Client: The target is a putative HNH endonuclease: MKTKLGIKATRRGLGVRDVFFYSEYYPTLLLYRNRLDEQDRFVPVGIHRAKYLRCNYGYVHDIVWEYHHGPKPKGLWVDHINGNGWDNRIANLRLVTPAENRANYDGSRKPFIPECKKC

The starting minibinder is: SLFAEKPESEEERKRVIKEIAKIVIKQDPEGASYENMVKFLMAAGLSEKEAREMLEEILKEVYQ

Structure prediction before any mutation:
């Protein structure tokens, strides 16, 4: 199971904005905040078979949402308004309940925000 | 820096997006299939037509 190290690490004294930088002009780009001027400091983002973009710190849509709004309320999921799970521009993101998320999905349930741990 | 500022033009924004896509292809060649890269470029704000055109340029530049 993949770890959500970034979100948990940020709870231990740092917010998402303290760790990352995100620009709406380059929405597929995630950077470590203290390395804005160097391209080889990109946060690696997996584009493989998943419906979403992920990095070692979790789903990019969760990072972008919290970048703009602060910690997500428990029990809610980030949903992509246009259905493109790689399009993480803030205008394309909304909070939904798990029930709303299932109703908007094509019958497939994707939790997933991987839970740390034994989850 | 370039990534922290509003690009001076749409042409400059697309140039930066193209360079980002090249880095992604080099870092994850198994995950960077043609159709995945089209989706990646569309997520960056390009139309499907623009994404496919840019990807053809990218592939020539990466594999030449």
């Amino acid at each position: 199971m993949k770890t959500k190290l970034g979100i948990k690490a940020t709870r231990r004294g740092l917010g998402v904005r303290d760790v990352f930088f995100y620009s709406e002009y380059y929405p597929t780009l995630l950077l470590y905040r203290n390395r804005l001027d160097e391209q080889d400091r990109f946060v690696p983002v997996g584009i493989h078979r998943a419906k979403y973009l992920r990095c070692n710190y979790g789903y990019v849509h969760d990072i972008v949402w919290e970048y703009h709004h602060g910690p997500k309320p428990k029990g809610l999921w980030v949903d992509h308004i246009n259905g493109n799970g790689w399009d993480n521009r803030i205008a394309n993101l909304r909070l939904v309940t798990p029930a709303e998320n299932r109703a908007n999905y094509d019958g497939s349930r994707k939790p997933f925000i991987p839970e740390c741990k034994k989850c | 820096s370039l990534f922290a500022e509003k690009p001076e033009s749409e042409e400059e924004r697309k140039r930066v997006i193209k360079e980002i896509a090249k880095i992604v292809i080099k870092q994850d060649p198994e995950g960077a299939s043609y159709e995945n890269m089209v989706k990646f470029l569309m997520a960056a704000g390009l139309s499907e037509k623009e994404a496919r055109e840019m990807l053809e340029e990218i592939l020539k530049e990466v594999y030449q």

Consultant: Every structure and outcome here is a computed prediction, not a laboratory measurement.

Client: Is p.Ile23Ser/p.Gln27Arg/p.Met37Ile a gain-of-affinity change to the binder?

Consultant: Yes, predicted affinity improves, so this design becomes the template for further mutations. In helix 1, Ser23 gives up isoleucine's contact with target Phe42, but Arg27 reaches target Pro44 and Val45, where glutamine had no stable partner. In helix 2, Ile37 trades a faint contact with target Ile47 for packing against Trp86. The pose shifts, and no single mutation can take the credit.

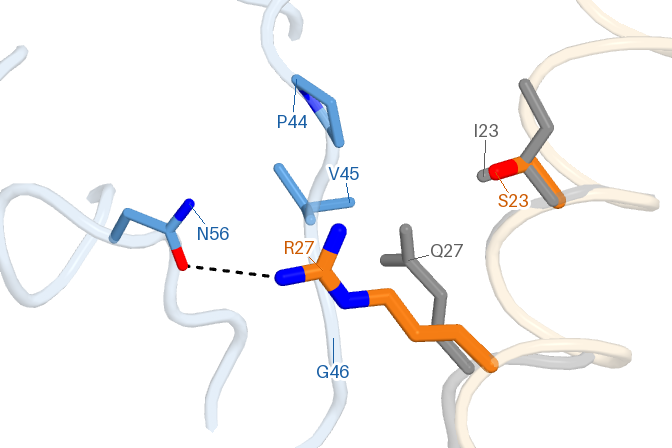
Mutations p.Gln27Arg/p.Ile23Ser are overlaid on the new pose, with old side chains gray, new ones orange, and target residues, including Pro44 and Val45, blue. Dashes in these pictures mark polar contacts in a single prediction; only those that persist from model to model count as bonds in the text.

Client: Is p.Phe3Tyr/p.Lys6Leu/p.Arg13Met likely to gain or lose affinity?

Consultant: Likely to lose a great deal, by prediction. The template's Phe3 only grazes the target, while Lys6 and Arg13 lie against target Tyr25 and Tyr26. Long, positively charged side chains suit aromatic rings, so their removal may matter, but this design cannot be placed reliably.

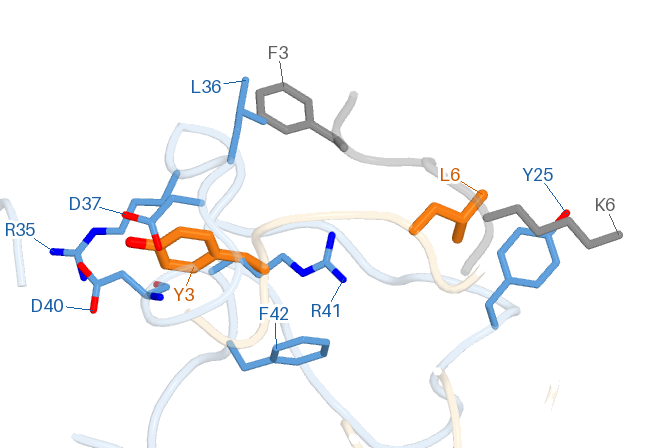
Mutations p.Phe3Tyr/p.Lys6Leu are overlaid on the template's pose near target Tyr25, Leu36 and Phe42.

Client: How does p.Pro7Asn/p.Arg27Phe/p.Ala44Ser change affinity?

Consultant: It is predicted to lower it sharply, leaving no dependable pose. Pro7 normally rests on target Tyr25 and Tyr26, Arg27 meets target Pro44 and Val45, and Ala44 skims the surface. Any of the three replacements could be responsible.

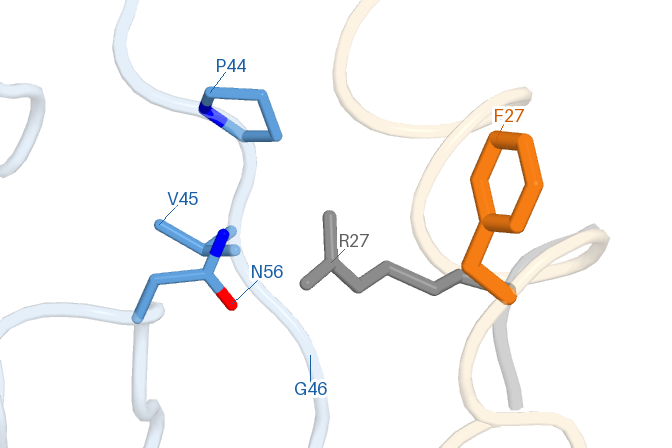
Mutation p.Arg27Phe is overlaid on the template's pose beside target Pro44, Val45 and Gly46.

Client: Would p.Phe3Tyr/p.Pro7Ile be worth keeping?

Consultant: No, modelled binding declines steeply, and the placement is uncertain. Isoleucine is hydrophobic but lacks the ring with which Pro7 may shape the binder's opening loop against target Tyr25 and Tyr26. The hydroxyl added at position 3 could also contribute.

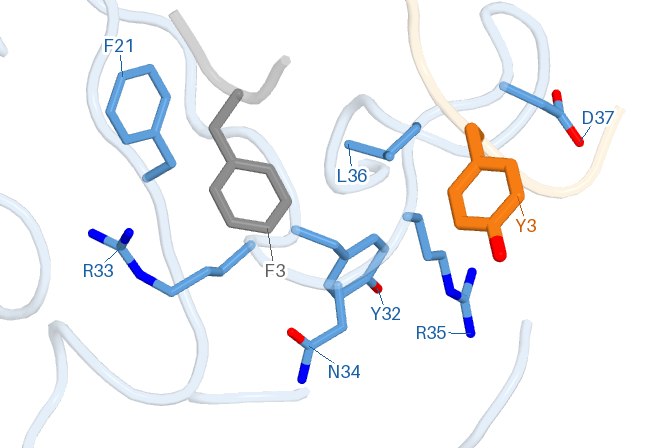
Mutation p.Phe3Tyr is overlaid on the template's pose near target Phe21 and Leu36.

Client: Could p.Ala44Lys give the binder a tighter hold?

Consultant: No, the predicted hold is far looser. Ala44, in helix 2, just brushes target Pro27 and Thr28. No trustworthy pose emerges with lysine, which suggests that a long, charged side chain does not fit there.

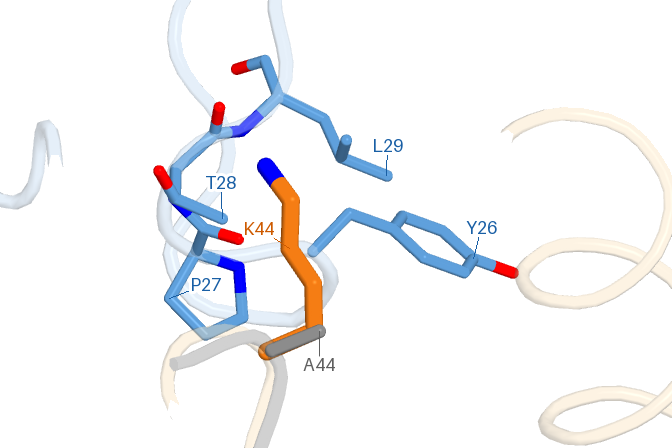
Mutation p.Ala44Lys is overlaid on the template's pose beside target Pro27, Thr28 and Leu29.

Client: Is p.Leu2Pro a gain-of-affinity substitution?

Consultant: No, it reduces computed affinity. Neither residue keeps a contact from this loop position, so the effect looks indirect. The binder shifts, separating its Asp28 from target Ile47 and its Lys39 from target Asn84.

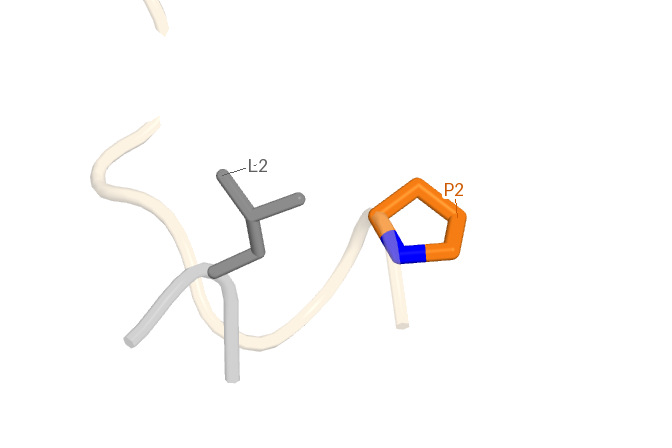
Mutation p.Leu2Pro is overlaid on the new pose, with no target residue close enough to draw.

Client: Should p.Glu5Pro/p.Gly31Ala gain or lose affinity?

Consultant: It is expected to gain, and this design becomes the template. Glu5 only grazed target Tyr25, whereas Pro5 sits against target Phe21. Ala31 turns glycine's glancing contact with target Ile47 into proper packing. Both mutations add nonpolar contact and may stiffen their loops, though their shares cannot be separated.

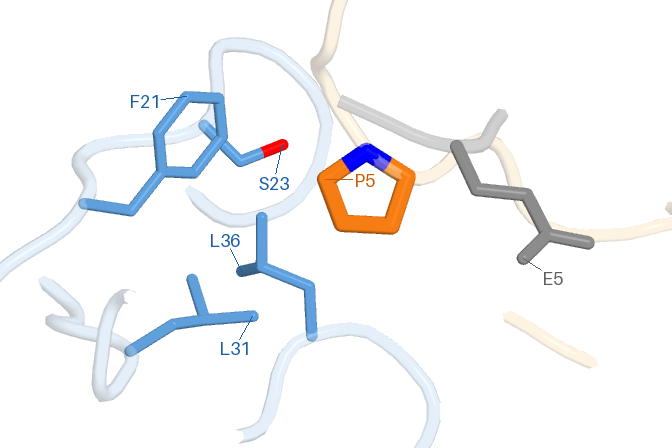
Mutation p.Glu5Pro appears with target Phe21, Ser23, Leu31 and Leu36.

Client: What does p.Ile20Pro/p.Ala43Phe/p.Ala44Val do to affinity?

Consultant: It lowers it greatly in the prediction. Pro20 retains isoleucine's contacts with target Leu29 and Phe42, Phe43 exchanges target Thr28 for Asn84 and Trp86, and Val44 reaches target Leu29. These contacts hardly explain the loss. Proline may distort helix 1, or the added bulk may displace helix 2.

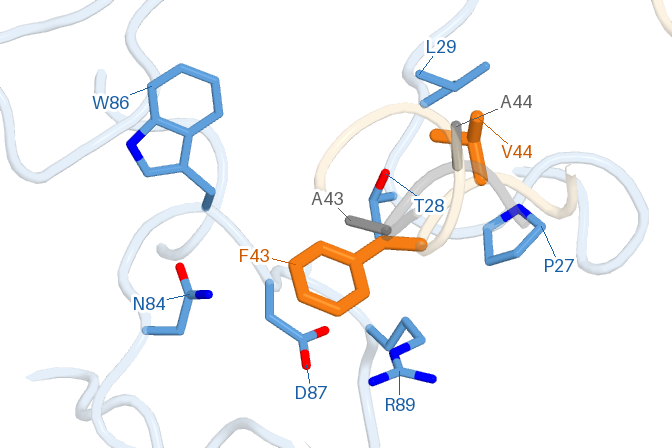
Mutations p.Ala43Phe/p.Ala44Val appear with target Thr28, Leu29, Asn84 and Trp86.

Client: If p.Lys6Arg/p.Arg27Ala/p.Ala32Asn were adopted, would it help binding?

Consultant: No, predicted binding falls heavily, with no reliable pose. Alanine probably cannot match Arg27's reach to target Val45 and Gly46. However, the loop mutations also alter Lys6, against target Tyr25, and Ala32, beside target Ile47, so the cause stays open.

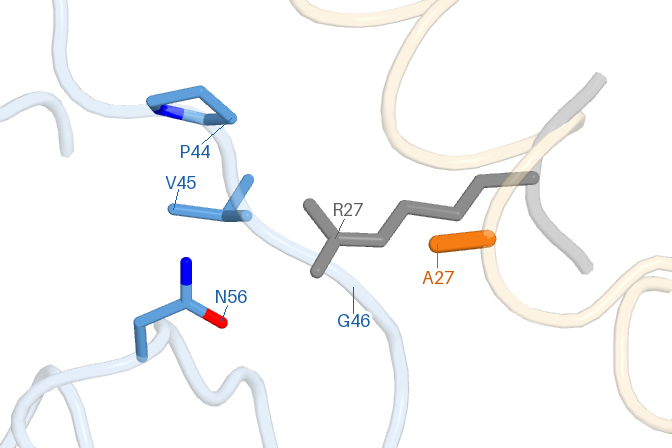
Mutation p.Arg27Ala appears with target Pro44, Val45 and Gly46.

Client: Could p.Arg13Ala/p.Asp28Glu/p.Phe40Ser tighten the hold?

Consultant: No, the modelled hold is much looser, and the new contacts are uncertain. The template's Arg13 hydrogen-bonds to the backbone of target Tyr25, and its Phe40 nestles among target Leu29, Leu53 and Trp86, while Asp28 makes little contact. A small, polar serine plausibly leaves that hydrophobic patch unfilled, and alanine cannot supply arginine's bond.

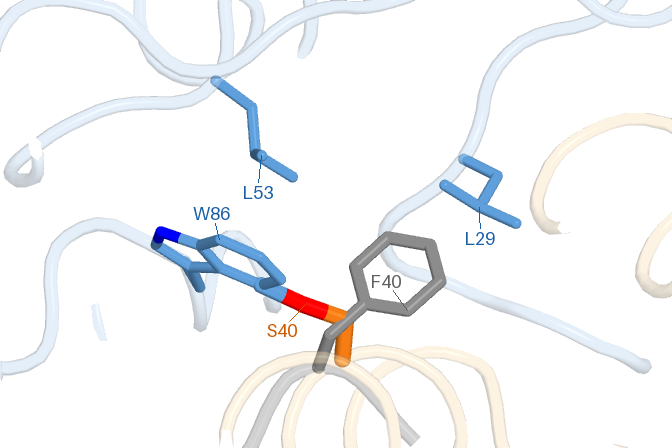
Mutation p.Phe40Ser appears with target Leu29, Leu53 and Trp86.

Client: Does p.Pro5Arg count as a gain-of-affinity mutation?

Consultant: No, predicted affinity drops. Proline's packing on target Phe21 gives way to a faint touch on Tyr25, and binder Pro7 leaves target Tyr26 as the pose shifts. This single mutation supports a role for proline at position 5, perhaps through both packing and loop shape.

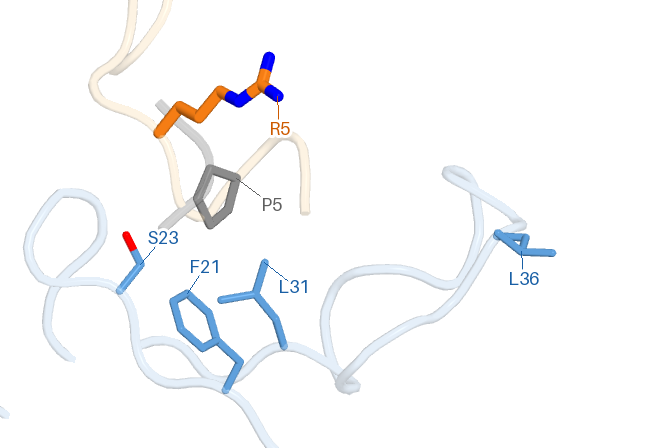
Mutation p.Pro5Arg appears with target Phe21, Ser23, Leu31 and Leu36.

Client: Is p.Pro5Lys/p.Ile17His more likely to gain or lose affinity?

Consultant: A large loss is predicted. Lys5 abandons target Phe21. In helix 1, His17 hydrogen-bonds to target Thr28, where isoleucine only brushed Tyr26. Either that bond fails to compensate, or histidine carries a cost of its own.

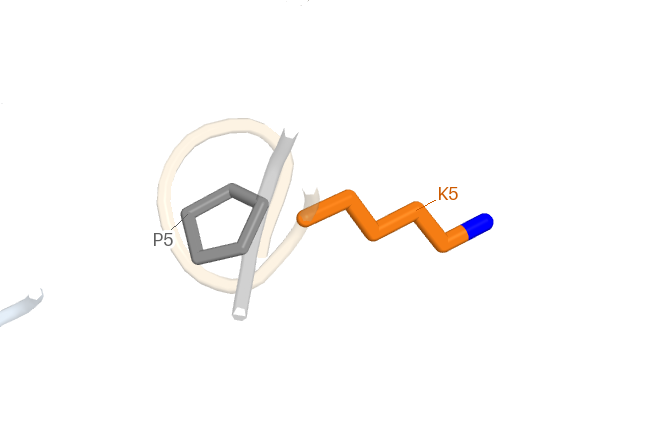
Mutation p.Pro5Lys is overlaid on the new pose, with no target residue near enough to show.

Client: How does p.Ala43Trp affect affinity?

Consultant: It lowers the computed affinity. Alanine fits against target Thr28 and Asp87, while tryptophan spreads across target Pro27, Trp86, Asp87 and Phe112. Yet binder Phe40 loses target Leu29, and binder Lys39 loses target Asn84. The large ring seems to make its contacts at the expense of its neighbours in helix 2.

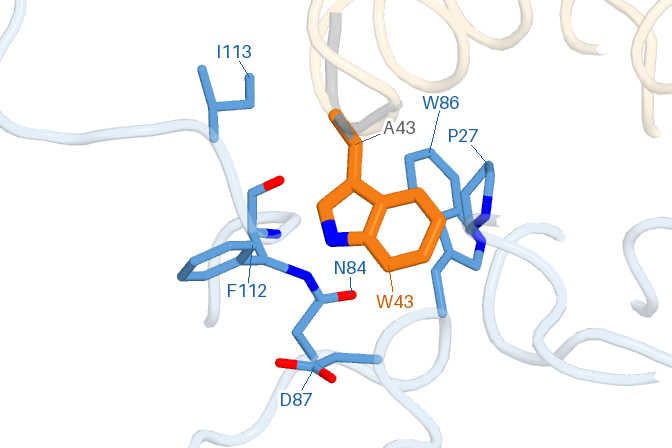
Mutation p.Ala43Trp is overlaid on the new pose among target Pro27, Trp86, Asp87 and Phe112.

Client: Is p.Ala4Gly/p.Ala31Gly/p.Ile37Met worth adopting?

Consultant: No, modelled binding declines. Ala4, Ala31 and Ile37 pack against target Phe21, Ile47 and Trp86 respectively, and their replacements only skim the target. The glycines remove methyl groups and may loosen the loops, although the return to methionine could matter too.

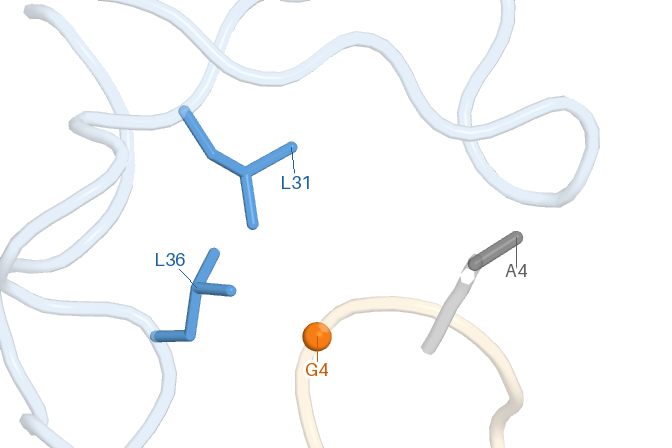
Mutation p.Ala4Gly is overlaid on the new pose near target Leu31 and Leu36.

Client: Might p.Ala4Leu/p.Ala43Leu give a tighter hold?

Consultant: No, a far looser one is predicted, without a credible pose. Ala4 lies against target Phe21, and Ala43 against target Thr28 and Asp87. Leucine is also nonpolar, so its size is the likelier problem at one or both sites.

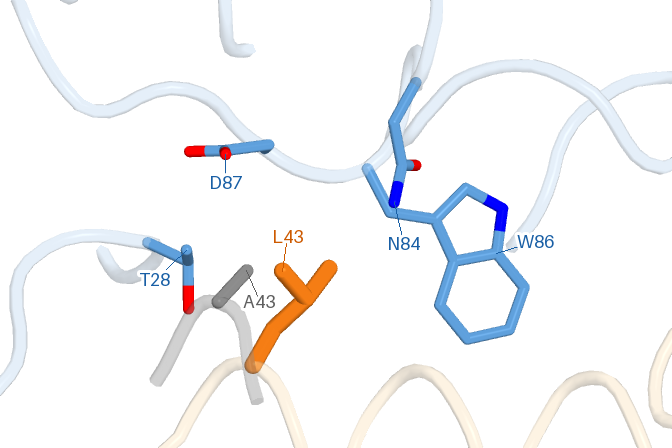
Mutation p.Ala43Leu appears with target Thr28, Asn84, Trp86 and Asp87.

Client: Is p.Lys39Ile a gain-of-affinity substitution?

Consultant: Yes, predicted affinity improves greatly, making this design the template. Lysine leaned on target Asn84, whereas isoleucine packs against target Trp86 and Asp87. A branched hydrophobic side chain suits the tryptophan ring and appears to seat helix 2 better. Binder Asn36 now hydrogen-bonds to target Asn84, the backbone of binder Ala43 bonds to target Thr28, and binder Ala44 meets target Leu29.

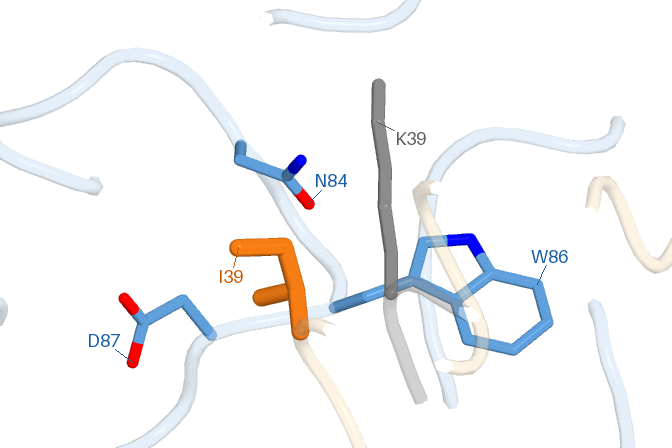
Mutation p.Lys39Ile appears with target Asn84, Trp86 and Asp87.

Client: Would p.Arg13Phe/p.Asn36Phe/p.Ala43Thr gain or lose affinity?

Consultant: It is expected to lose heavily, and its placement is unresolved. Arg13 normally lies along target Tyr25 and Tyr26. Phe36 cannot reproduce asparagine's side-chain hydrogen bonding at target Asn84, and branched Thr43 may crowd target Thr28, so all three mutations are suspects.

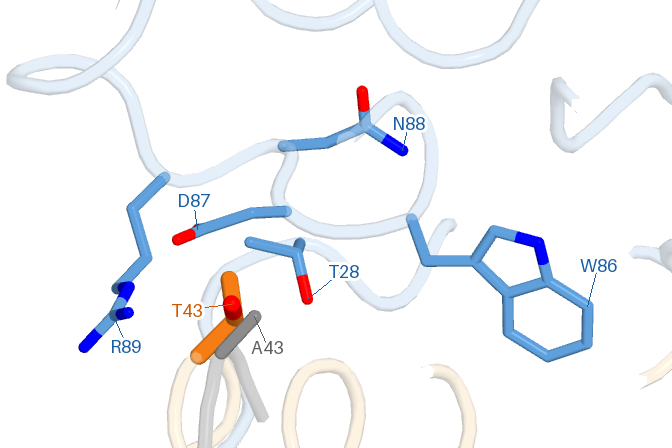
Mutation p.Ala43Thr is overlaid on the template's pose near target Thr28, Asp87 and Arg89.

Client: How does p.Glu12Met/p.Ala31Ile/p.Asn36Ile change affinity?

Consultant: It lowers predicted affinity sharply. Met12 loses a marginal touch on target Tyr26, and Ile31 keeps alanine's partners. Ile36 still meets target Trp86 but forfeits the hydrogen bond to Asn84, while binder Ile39 loses target Trp86. Those losses may outweigh gains elsewhere, including a bond from binder Arg27 to the backbone of target Val45.

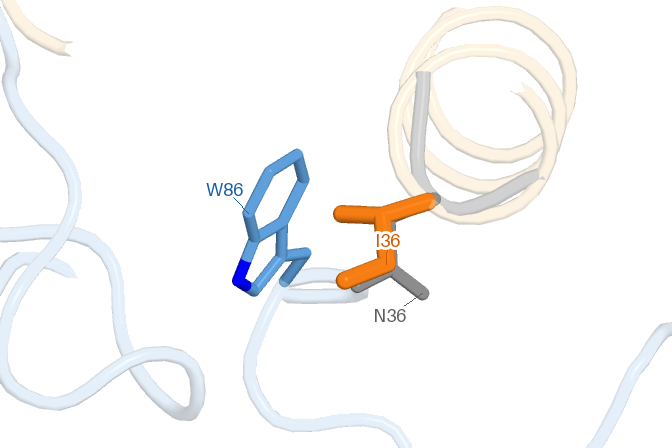
Mutation p.Asn36Ile is overlaid on the new pose beside target Trp86.

Client: Which design is best overall?

Consultant: The one carrying p.Glu5Pro/p.Ile23Ser/p.Gln27Arg/p.Gly31Ala/p.Met37Ile/p.Lys39Ile, which has a confidently modelled interface and far better predicted binding than the start: SLFAPKPESEEERKRVIKEIAKSVIKRDPEAASYENIVIFLMAAGLSEKEAREMLEEILKEVYQ

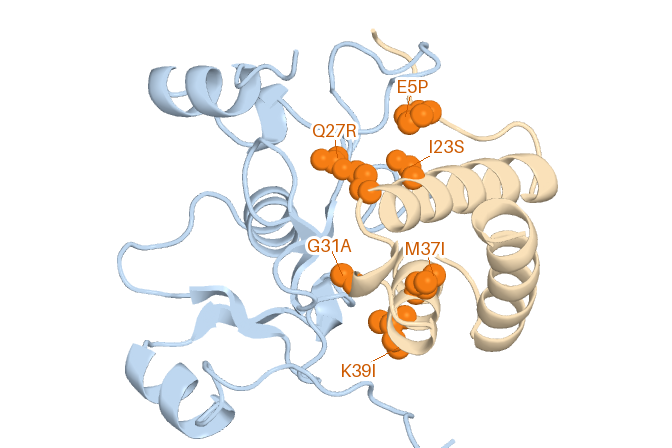
The final complex shows the target in pale blue and the binder in pale orange, with side chains that differ from the start as orange spheres.

Client: What does this target want from a binder?

Consultant: The predictions favor hydrophobic packing around target Trp86, from binder Ile39 and Phe40, with polar Asn36 bonding to target Asn84. They also favor small residues at binder positions 43 and 44, against target Thr28 and Leu29.

In the binder's opening loop, compact Ala4 and Pro5 cover target Phe21. Rigid Pro7 and the long side chains of Lys6 and Arg13 engage the target's Tyr25 and Tyr26 patch. Along helix 1, nonpolar Val16, Ile17, Ile20 and Val24 cover target Tyr26, Leu29, Phe42, Val45 and Ile47. Binder Arg27 reaches target Val45 and Gly46, and binder Ala31 meets target Ile47 and Ala50.

Among these positions, the evidence is cleanest for 5, 39, 43 and 44, each mutated alone; the rest depends on combined mutations or modelled contacts. The predictions argue against proline at 2, arginine at 5, bulk at 43 and lysine at 44 and, less certainly, against proline within helix 1 or replacing binder Pro7, Arg13, Arg27, Asn36 or Phe40.